# Mutations in a minibinder directed at a Frigoribacterium polyketide cyclase

An isoleucine on a short helix lies at the center of the site examined on this polyketide cyclase from an unclassified Frigoribacterium, within a hydrophobic patch bordered by basic residues. The binder was a 70-residue miniprotein. All structures and reported effects on binding came from computation, and none from experiment.

Target sequence (possibly one domain of the protein): MPLQPVQRNLDLTTSLPPHEVAGRVADFLHELTHRPTTTARTGIVKAGSRLAYRIVGGVMNAGKKRLPMIVSWSITENGSGSGIHLEMKSDEGTYGFATRWHYQAYEQRFTQLERNLQSRFA

Starting binder sequence: NLNFYFFFFLDRSTRRIIRRIIRLLRRAGASDGNIQAMAEYLIELVRRGEVDEEELQEVVEVIEEELREQ

Computed backbone of the complex, before any changes:
């Protein structure tokens, strides 16, 4: 049986114009994926490593920064500012792994990433 | 034991990366039993063609990063 994915949805508003928001989201995604990213106003990326999750996350508390996930976002213009919708979803692809361990790890990581993204839009 | 035999038929570079992962796990404090289980698992994944050297190198980098931050 497949594991139930862990998911976090985030909705933010800001007075910043959409092009500025796209730049800050791109910076967040770059730090997350360790890869060049786009300033597109909508998209999907994958981050982390499934193999590292299986090997390291199951044996050590290492690898939280490399948890496999899918992140999608959309940026909308609204009157005098912008709206940001972002979703983070686990992408472990593993069956029968210790379910309790992976829920806690993902919840902690998503909370950290949520706080990080929010901090970019004071 | 069967996976042990397959280890010696793997490419030389793949064997080196797996040995490095084993050494790094030991340095990180993983038990011999866990290390053995992980080694057998990695060998089996490589045998099935489900992982490549780049993916194995990512595991090395994750463990090295964790050890450096400790």
């Amino acid at each position: 049986m497949p594991l139930q994915p862990v998911q976090r949805n985030l909705d933010l508003t800001t007075s910043l114009p959409p092009h500025e928001v796209a730049g800050r989201v791109a910076d967040f995604l770059h730090e997350l994926t360790h890869r060049p990213t786009t300033t597109a106003r909508t998209g999907i990326v994958k981050a982390g490593s499934r193999l590292a999750y299986r090997i390291v996350g199951g044996v050590m508390n290492a690898g939280k920064k490399r948890l496999p996930m899918i992140v999608s976002w959309s940026i909308t213009e609204n009157g005098s500012g912008s709206g940001i919708h972002l979703e983070m979803k686990s992408d472990e692809g593993t069956y029968g792994f210790a379910t309790r361990w992976h829920y806690q790890a993902y919840e902690q990581r998503f909370t950290q990433l949520e706080r990080n993204l929010q901090s970019r839009f004071a | 034991n069967l996976n042990f035999y397959f280890f010696f038929f793997l490419d030389r570079s793949t064997r080196r990366i797996i040995r490095r992962i084993i050494r790094l796990l030991r340095r990180a404090g993983a038990s011999d039993g866990n290390i053995q289980a992980m080694a057998e698992y990695l060998i089996e994944l490589v045998r099935r063609g489900e992982v490549d050297e780049e993916e194995l190198q990512e595991v090395v980098e994750v463990i090295e990063e964790e050890l450096r931050e400790q």

In the starting model, binder L25, M38, Y41, L42 and V59 surrounded that isoleucine, target I55. The binder's fourth helix ran from target S49 to target K65. Each design was made from, and compared with, the best design so far, and all mutations refer to the binder.

1. L42I/L56H/E58D ranked worse than the start and was discarded. Binder L42 had rested against target L51 and I55, binder L56 had grazed target L51, and binder E58 had hydrogen-bonded to target S49. The variant could not be placed reliably, so its contacts offered no explanation.

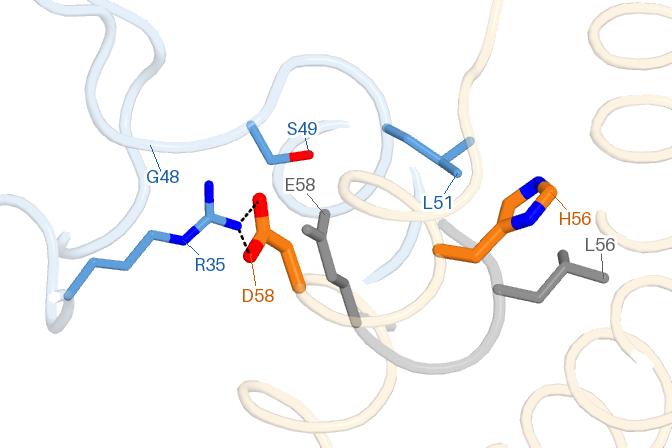
E58D and L56H near target R35, S49 and L51, with old side chains in gray, new ones in orange and target residues in blue. Dashes in these pictures mark polar contacts in a single prediction; the discussion ignores those that don't recur across predictions.

2. A30V/Y41E was predicted to boost binding and became the best design so far. In the third helix, binder E41 replaced the tyrosine's hydrogen bond to target R54 with a salt bridge and still lay against target I55. Loop position 30 exchanged contact with target V59 for a light touch on target M60. Charge pairing was a plausible source of the gain, although neither mutation was tested alone.

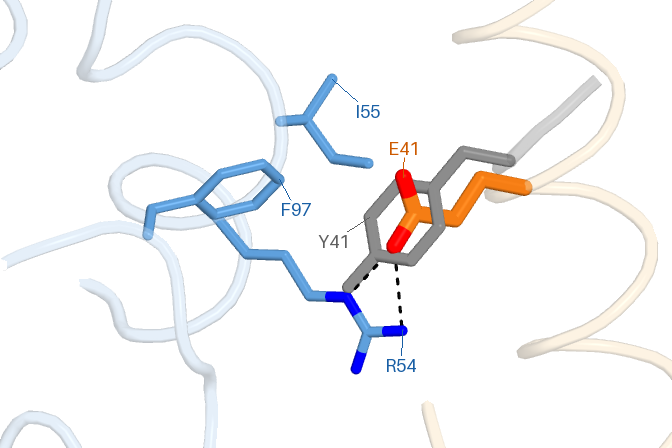
Y41E beside target R54, I55 and F97.

3. E58Y/I63V ranked far worse and was dropped. In the fourth helix, binder E58 had by now paired with target R35 as well as S49, and binder I63 had lain against target M60. No dependable binding mode emerged, but tyrosine lacks the charge for that pairing and valine has less reach.

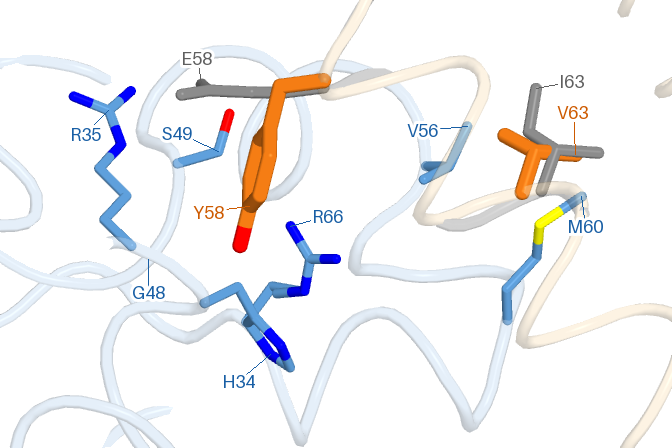
E58Y and I63V laid onto the earlier design's pose, near target R35, S49, V56 and M60.

4. E61Y/I63W was computed to be highly unfavorable and was not kept. It removed the acid that bridged to target R66 and put a bulky ring where binder I63 had met target M60. Lost charge or crowding might have been responsible, but the modelled complex was too uncertain to tell.

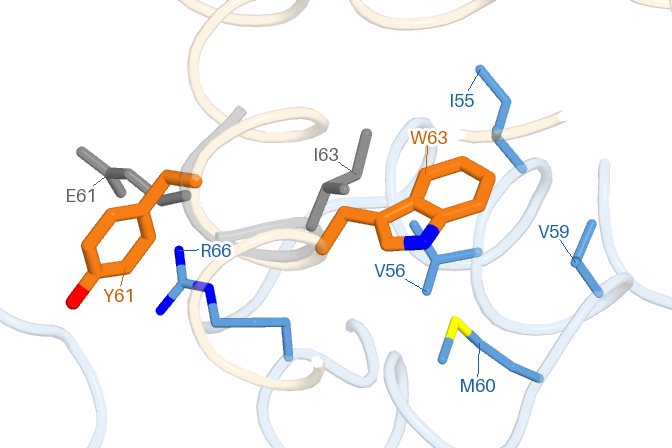
I63W and E61Y near target V56, M60 and R66.

5. E61Y/E66L was predicted to diminish binding sharply and was rejected, with its placement unresolved. Binder E66 had leaned on target M60 while hydrogen-bonding to the backbone of target N61 and A62, bonds that a leucine side chain cannot make. Because E61Y also appeared in design 4, it could have contributed to both losses.

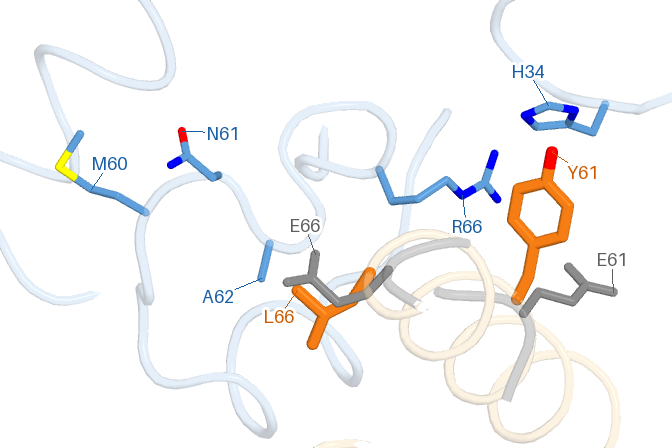
E66L and E61Y near target M60, N61, A62 and R66.

6. E55S/E58D/V62A ranked far better and was carried forward. All three mutations shortened side chains on the fourth helix. Binder S55 settled against target L51, which the glutamate had only skimmed, and binder D58 kept the hydrogen bond to target S49 but not the salt bridge to target R35. Binder A62 retained contact only with target R66, while binder I63 newly reached target V56. Smaller residues may have let the helix seat more snugly. E58D had also been part of design 1, so its value could not be judged apart from its partners.

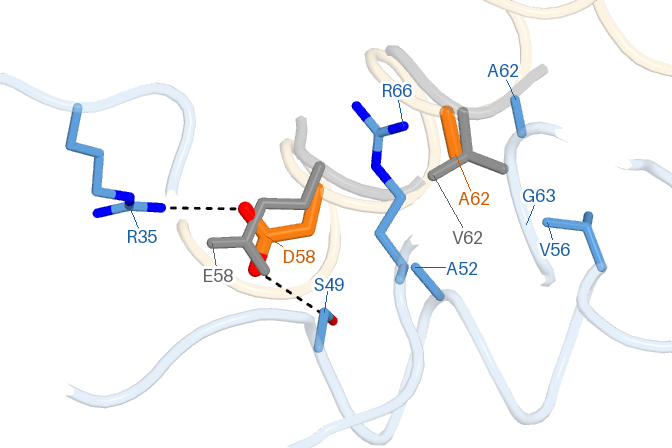
V62A and E58D near target R35, S49, A52 and R66.

7. L25M/L42F/E54H was predicted to be severely damaging and was set aside. Binder L25 had brushed target V56 and M60, binder L42 had fitted against target L51 and I55, and binder E54 had paired with target R35. The variant's position was uncertain, leaving steric strain and lost charge as possibilities.

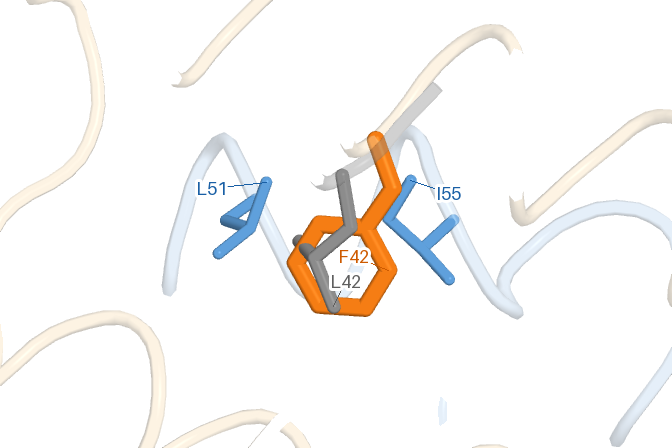
L42F beside target L51 and I55.

8. L56Q/E65R ranked worse and was not retained. Position 56 remained marginal to target L51. Binder R65 hydrogen-bonded to target H34, giving up the glutamate's contact with target A62 and its salt bridge to target R66. Binder M38 and L42 also lost target I55. A positive charge probably suited this basic edge poorly.

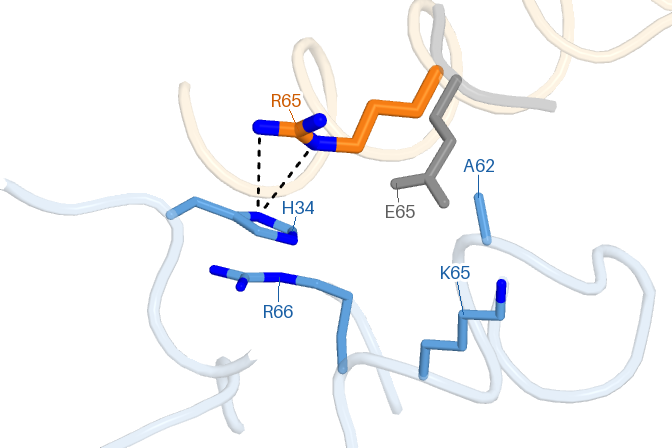
E65R among target H34, A62, K65 and R66.

9. L45V/E65D was computed to be strongly unfavorable and was discarded. Binder L45, in the third helix, had lain along target R54, whereas valine made only glancing contact with target L51 and R54. Binder D65 preserved the salt bridge to target R66 but no longer met target A62. Reach therefore seemed to matter at one or both positions.

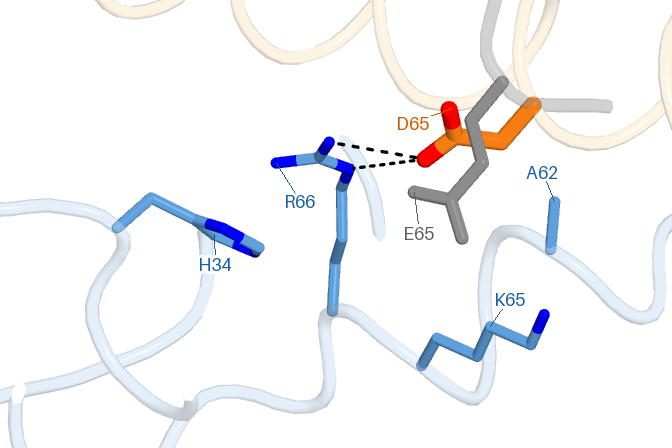
E65D among target H34, A62, K65 and R66.

10. D11P/E66G ranked far worse and was abandoned. Loop position 11 had no stable contact with the target in either form. Glycine at binder position 66 only skimmed target M60 and A62 and lost the hydrogen bonds to the target backbone. Binder D58 also released target S49. The missing glutamate offered the more direct explanation, though either mutation could have disturbed the fold.

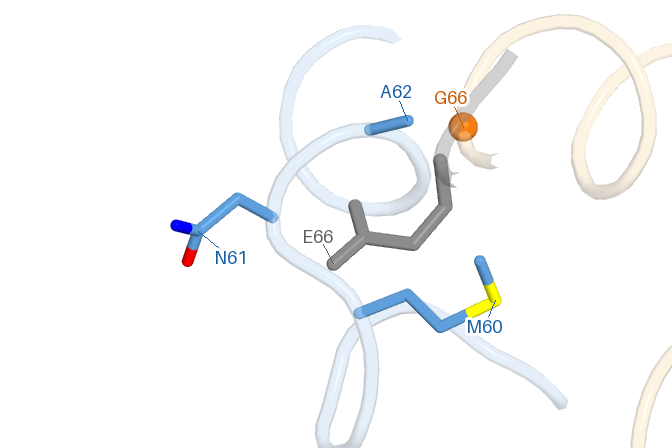
E66G beside target M60, N61 and A62.

11. L42F/S55L/V59L was predicted to diminish binding greatly and was dropped. All three original residues had touched target L51, with binder L42 also meeting target I55 and binder V59 meeting target A52. No trustworthy complex was obtained, but enlarging all three may have overfilled the space around target L51.

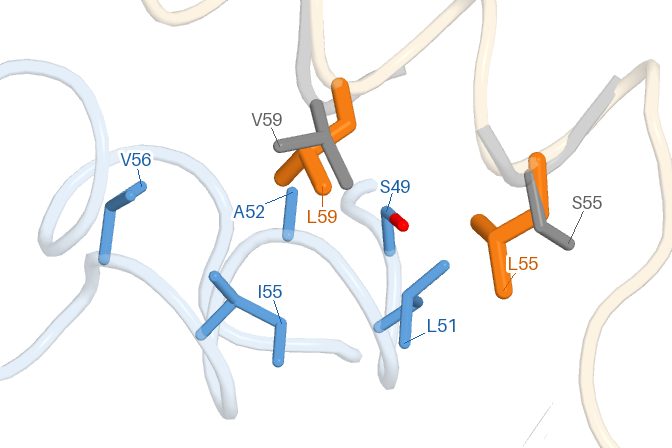
V59L and S55L laid onto the earlier design's pose, near target L51, A52 and I55.

12. L45M/E66Q was predicted to be very damaging and was not adopted. Binder position 45 shifted from target R54 to L51. Binder Q66 lay against target M60 and A62 without the glutamate's backbone hydrogen bonds, and the bond from binder D58 to target S49 disappeared. As in designs 5 and 10, the result was consistent with a need for a carboxylate at binder position 66.

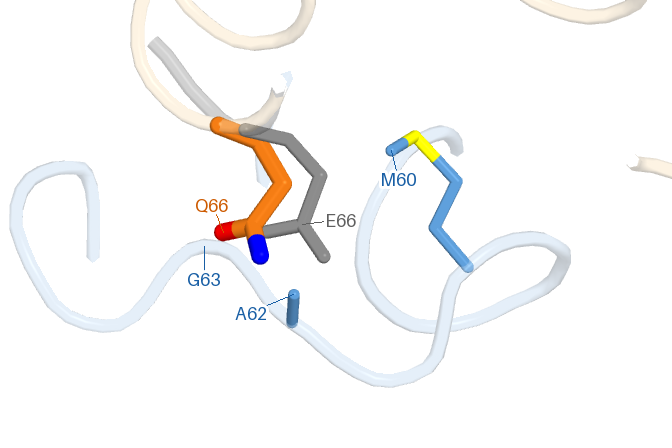
E66Q near target M60, A62 and G63, with the old binder laid onto the new pose.

13. Y5P/M38K/A62V ranked worse and was rejected. Binder position 5, in the first helix, stayed off the interface, although proline could have disrupted that helix. Binder K38 kept the methionine's contacts with target I55 and V59 and added a hydrogen bond to the backbone of target R54. Binder V62 reached target A52 and V56 as well as R66, but binder D58 lost its bond to target S49 and binder E65 left target A62. The valine may have displaced the fourth helix.

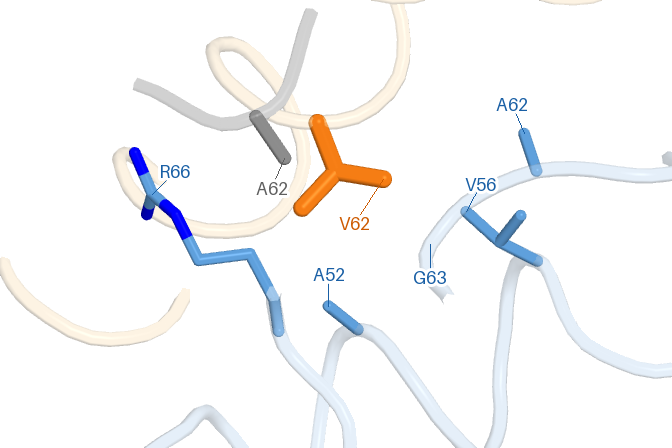
A62V near target A52, V56 and R66.

14. I35V/E40N was predicted to be advantageous and became the best design so far. Neither position, both in the third helix, made lasting contact with the target before or after mutation. The contacts did not explain the gain.

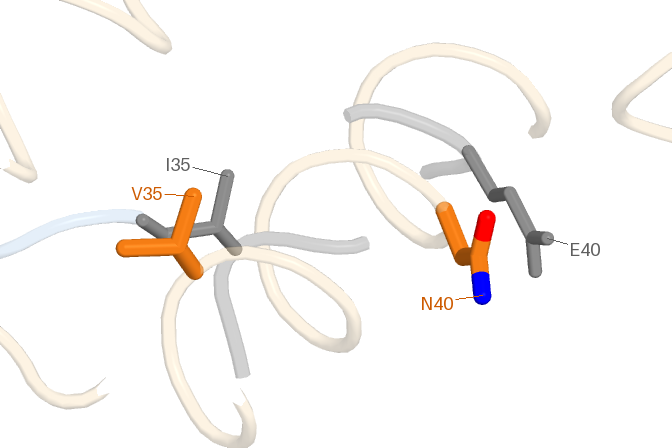
I35V and E40N, with no target residue close enough to be drawn.

15. F9R/L25F ranked far worse and was discarded. Binder position 9 remained away from the target. In the second helix, binder F25 pressed against target I55, V59 and M60, whereas leucine had only brushed target V56 and M60. Meanwhile, binder E41 lost target I55, binder I63 lost target V56, and binder D58 lost its bond to target S49. The ring may have wedged the other helices out of position.

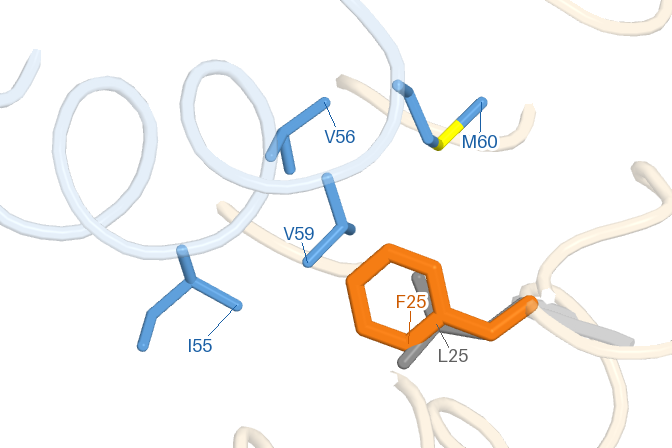
L25F near target I55, V56, V59 and M60, with the old binder laid onto the new pose.

16. F6A/L25F was computed to be highly unfavorable and was not kept. Binder position 6 had no persistent target contact, and binder F25 engaged the same patch as in design 15. Binder E41 again lost target I55, binder D58 lost its bond to target S49, and binder L45 left target R54. The repetition cast suspicion on L25F, although both designs also removed a phenylalanine that might have supported the fold.

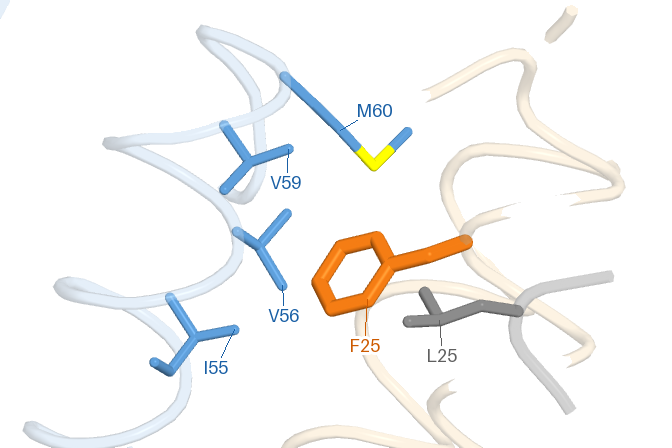
L25F near target I55, V56, V59 and M60.

17. L10F/D58E/A62V was predicted to diminish binding substantially and was dropped. Binder loop position 10 stayed clear of the target, and binder E58 held target S49 as aspartate had. Binder V62 added contacts with target A52 and A62, but binder I63 lost target V56 and binder E65 lost a salt bridge to target K65. Undoing two mutations from design 6 thus lent support to short side chains on this face, without isolating either.

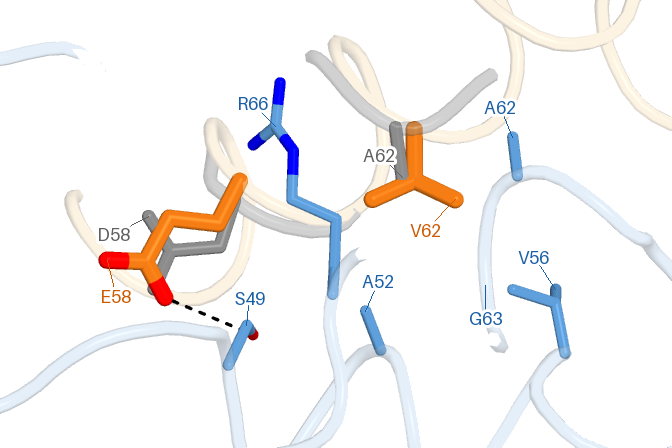
A62V and D58E near target S49, A52, V56 and R66.

Design 14 was the best overall and ranked far better than the start, with a confidently modelled interface. It carried A30V/I35V/E40N/Y41E/E55S/E58D/V62A.

Final binder sequence: NLNFYFFFFLDRSTRRIIRRIIRLLRRAGVSDGNVQAMANELIELVRRGEVDEESLQDVVEAIEEELREQ

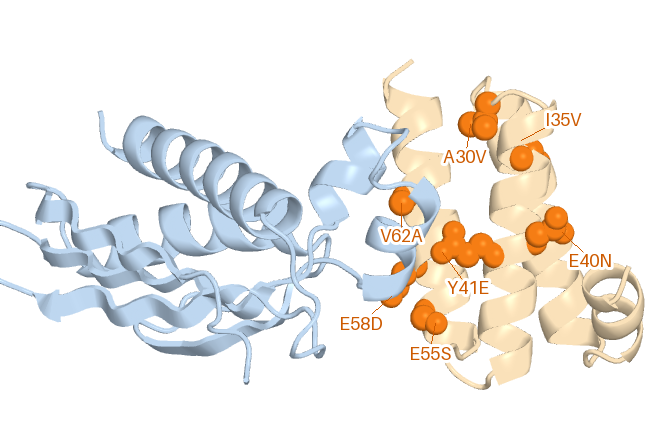
The final complex, with the target in pale blue, the binder in pale orange and side chains that differ from the start as orange spheres.

For this target, the predictions favored aliphatic side chains of moderate size over the hydrophobic patch. Binder M38, L42, V51, V59 and I63 covered target L51, A52, I55, V56, V59 and M60, while binder L45 lay along target R54. On the fourth helix, the small binder residues S55, D58 and A62 were favored as a set, facing target L51, S49 and R66, respectively. Acids were preferred around the rim: binder E41 for target R54, binder E65 for target K65 and R66, binder E69 for target K65, and binder E66 for the backbone of target N61 and A62.

The predictions disfavored designs with aromatic rings at binder positions 25, 42, 58, 61 or 63, a return to valine at 62, or replacement of L45, E65 or E66. Because every design combined mutations, these preferences remained inferences. Additional contacts at a mutated residue did not ensure a better predicted outcome, and often came with the loss of contacts elsewhere.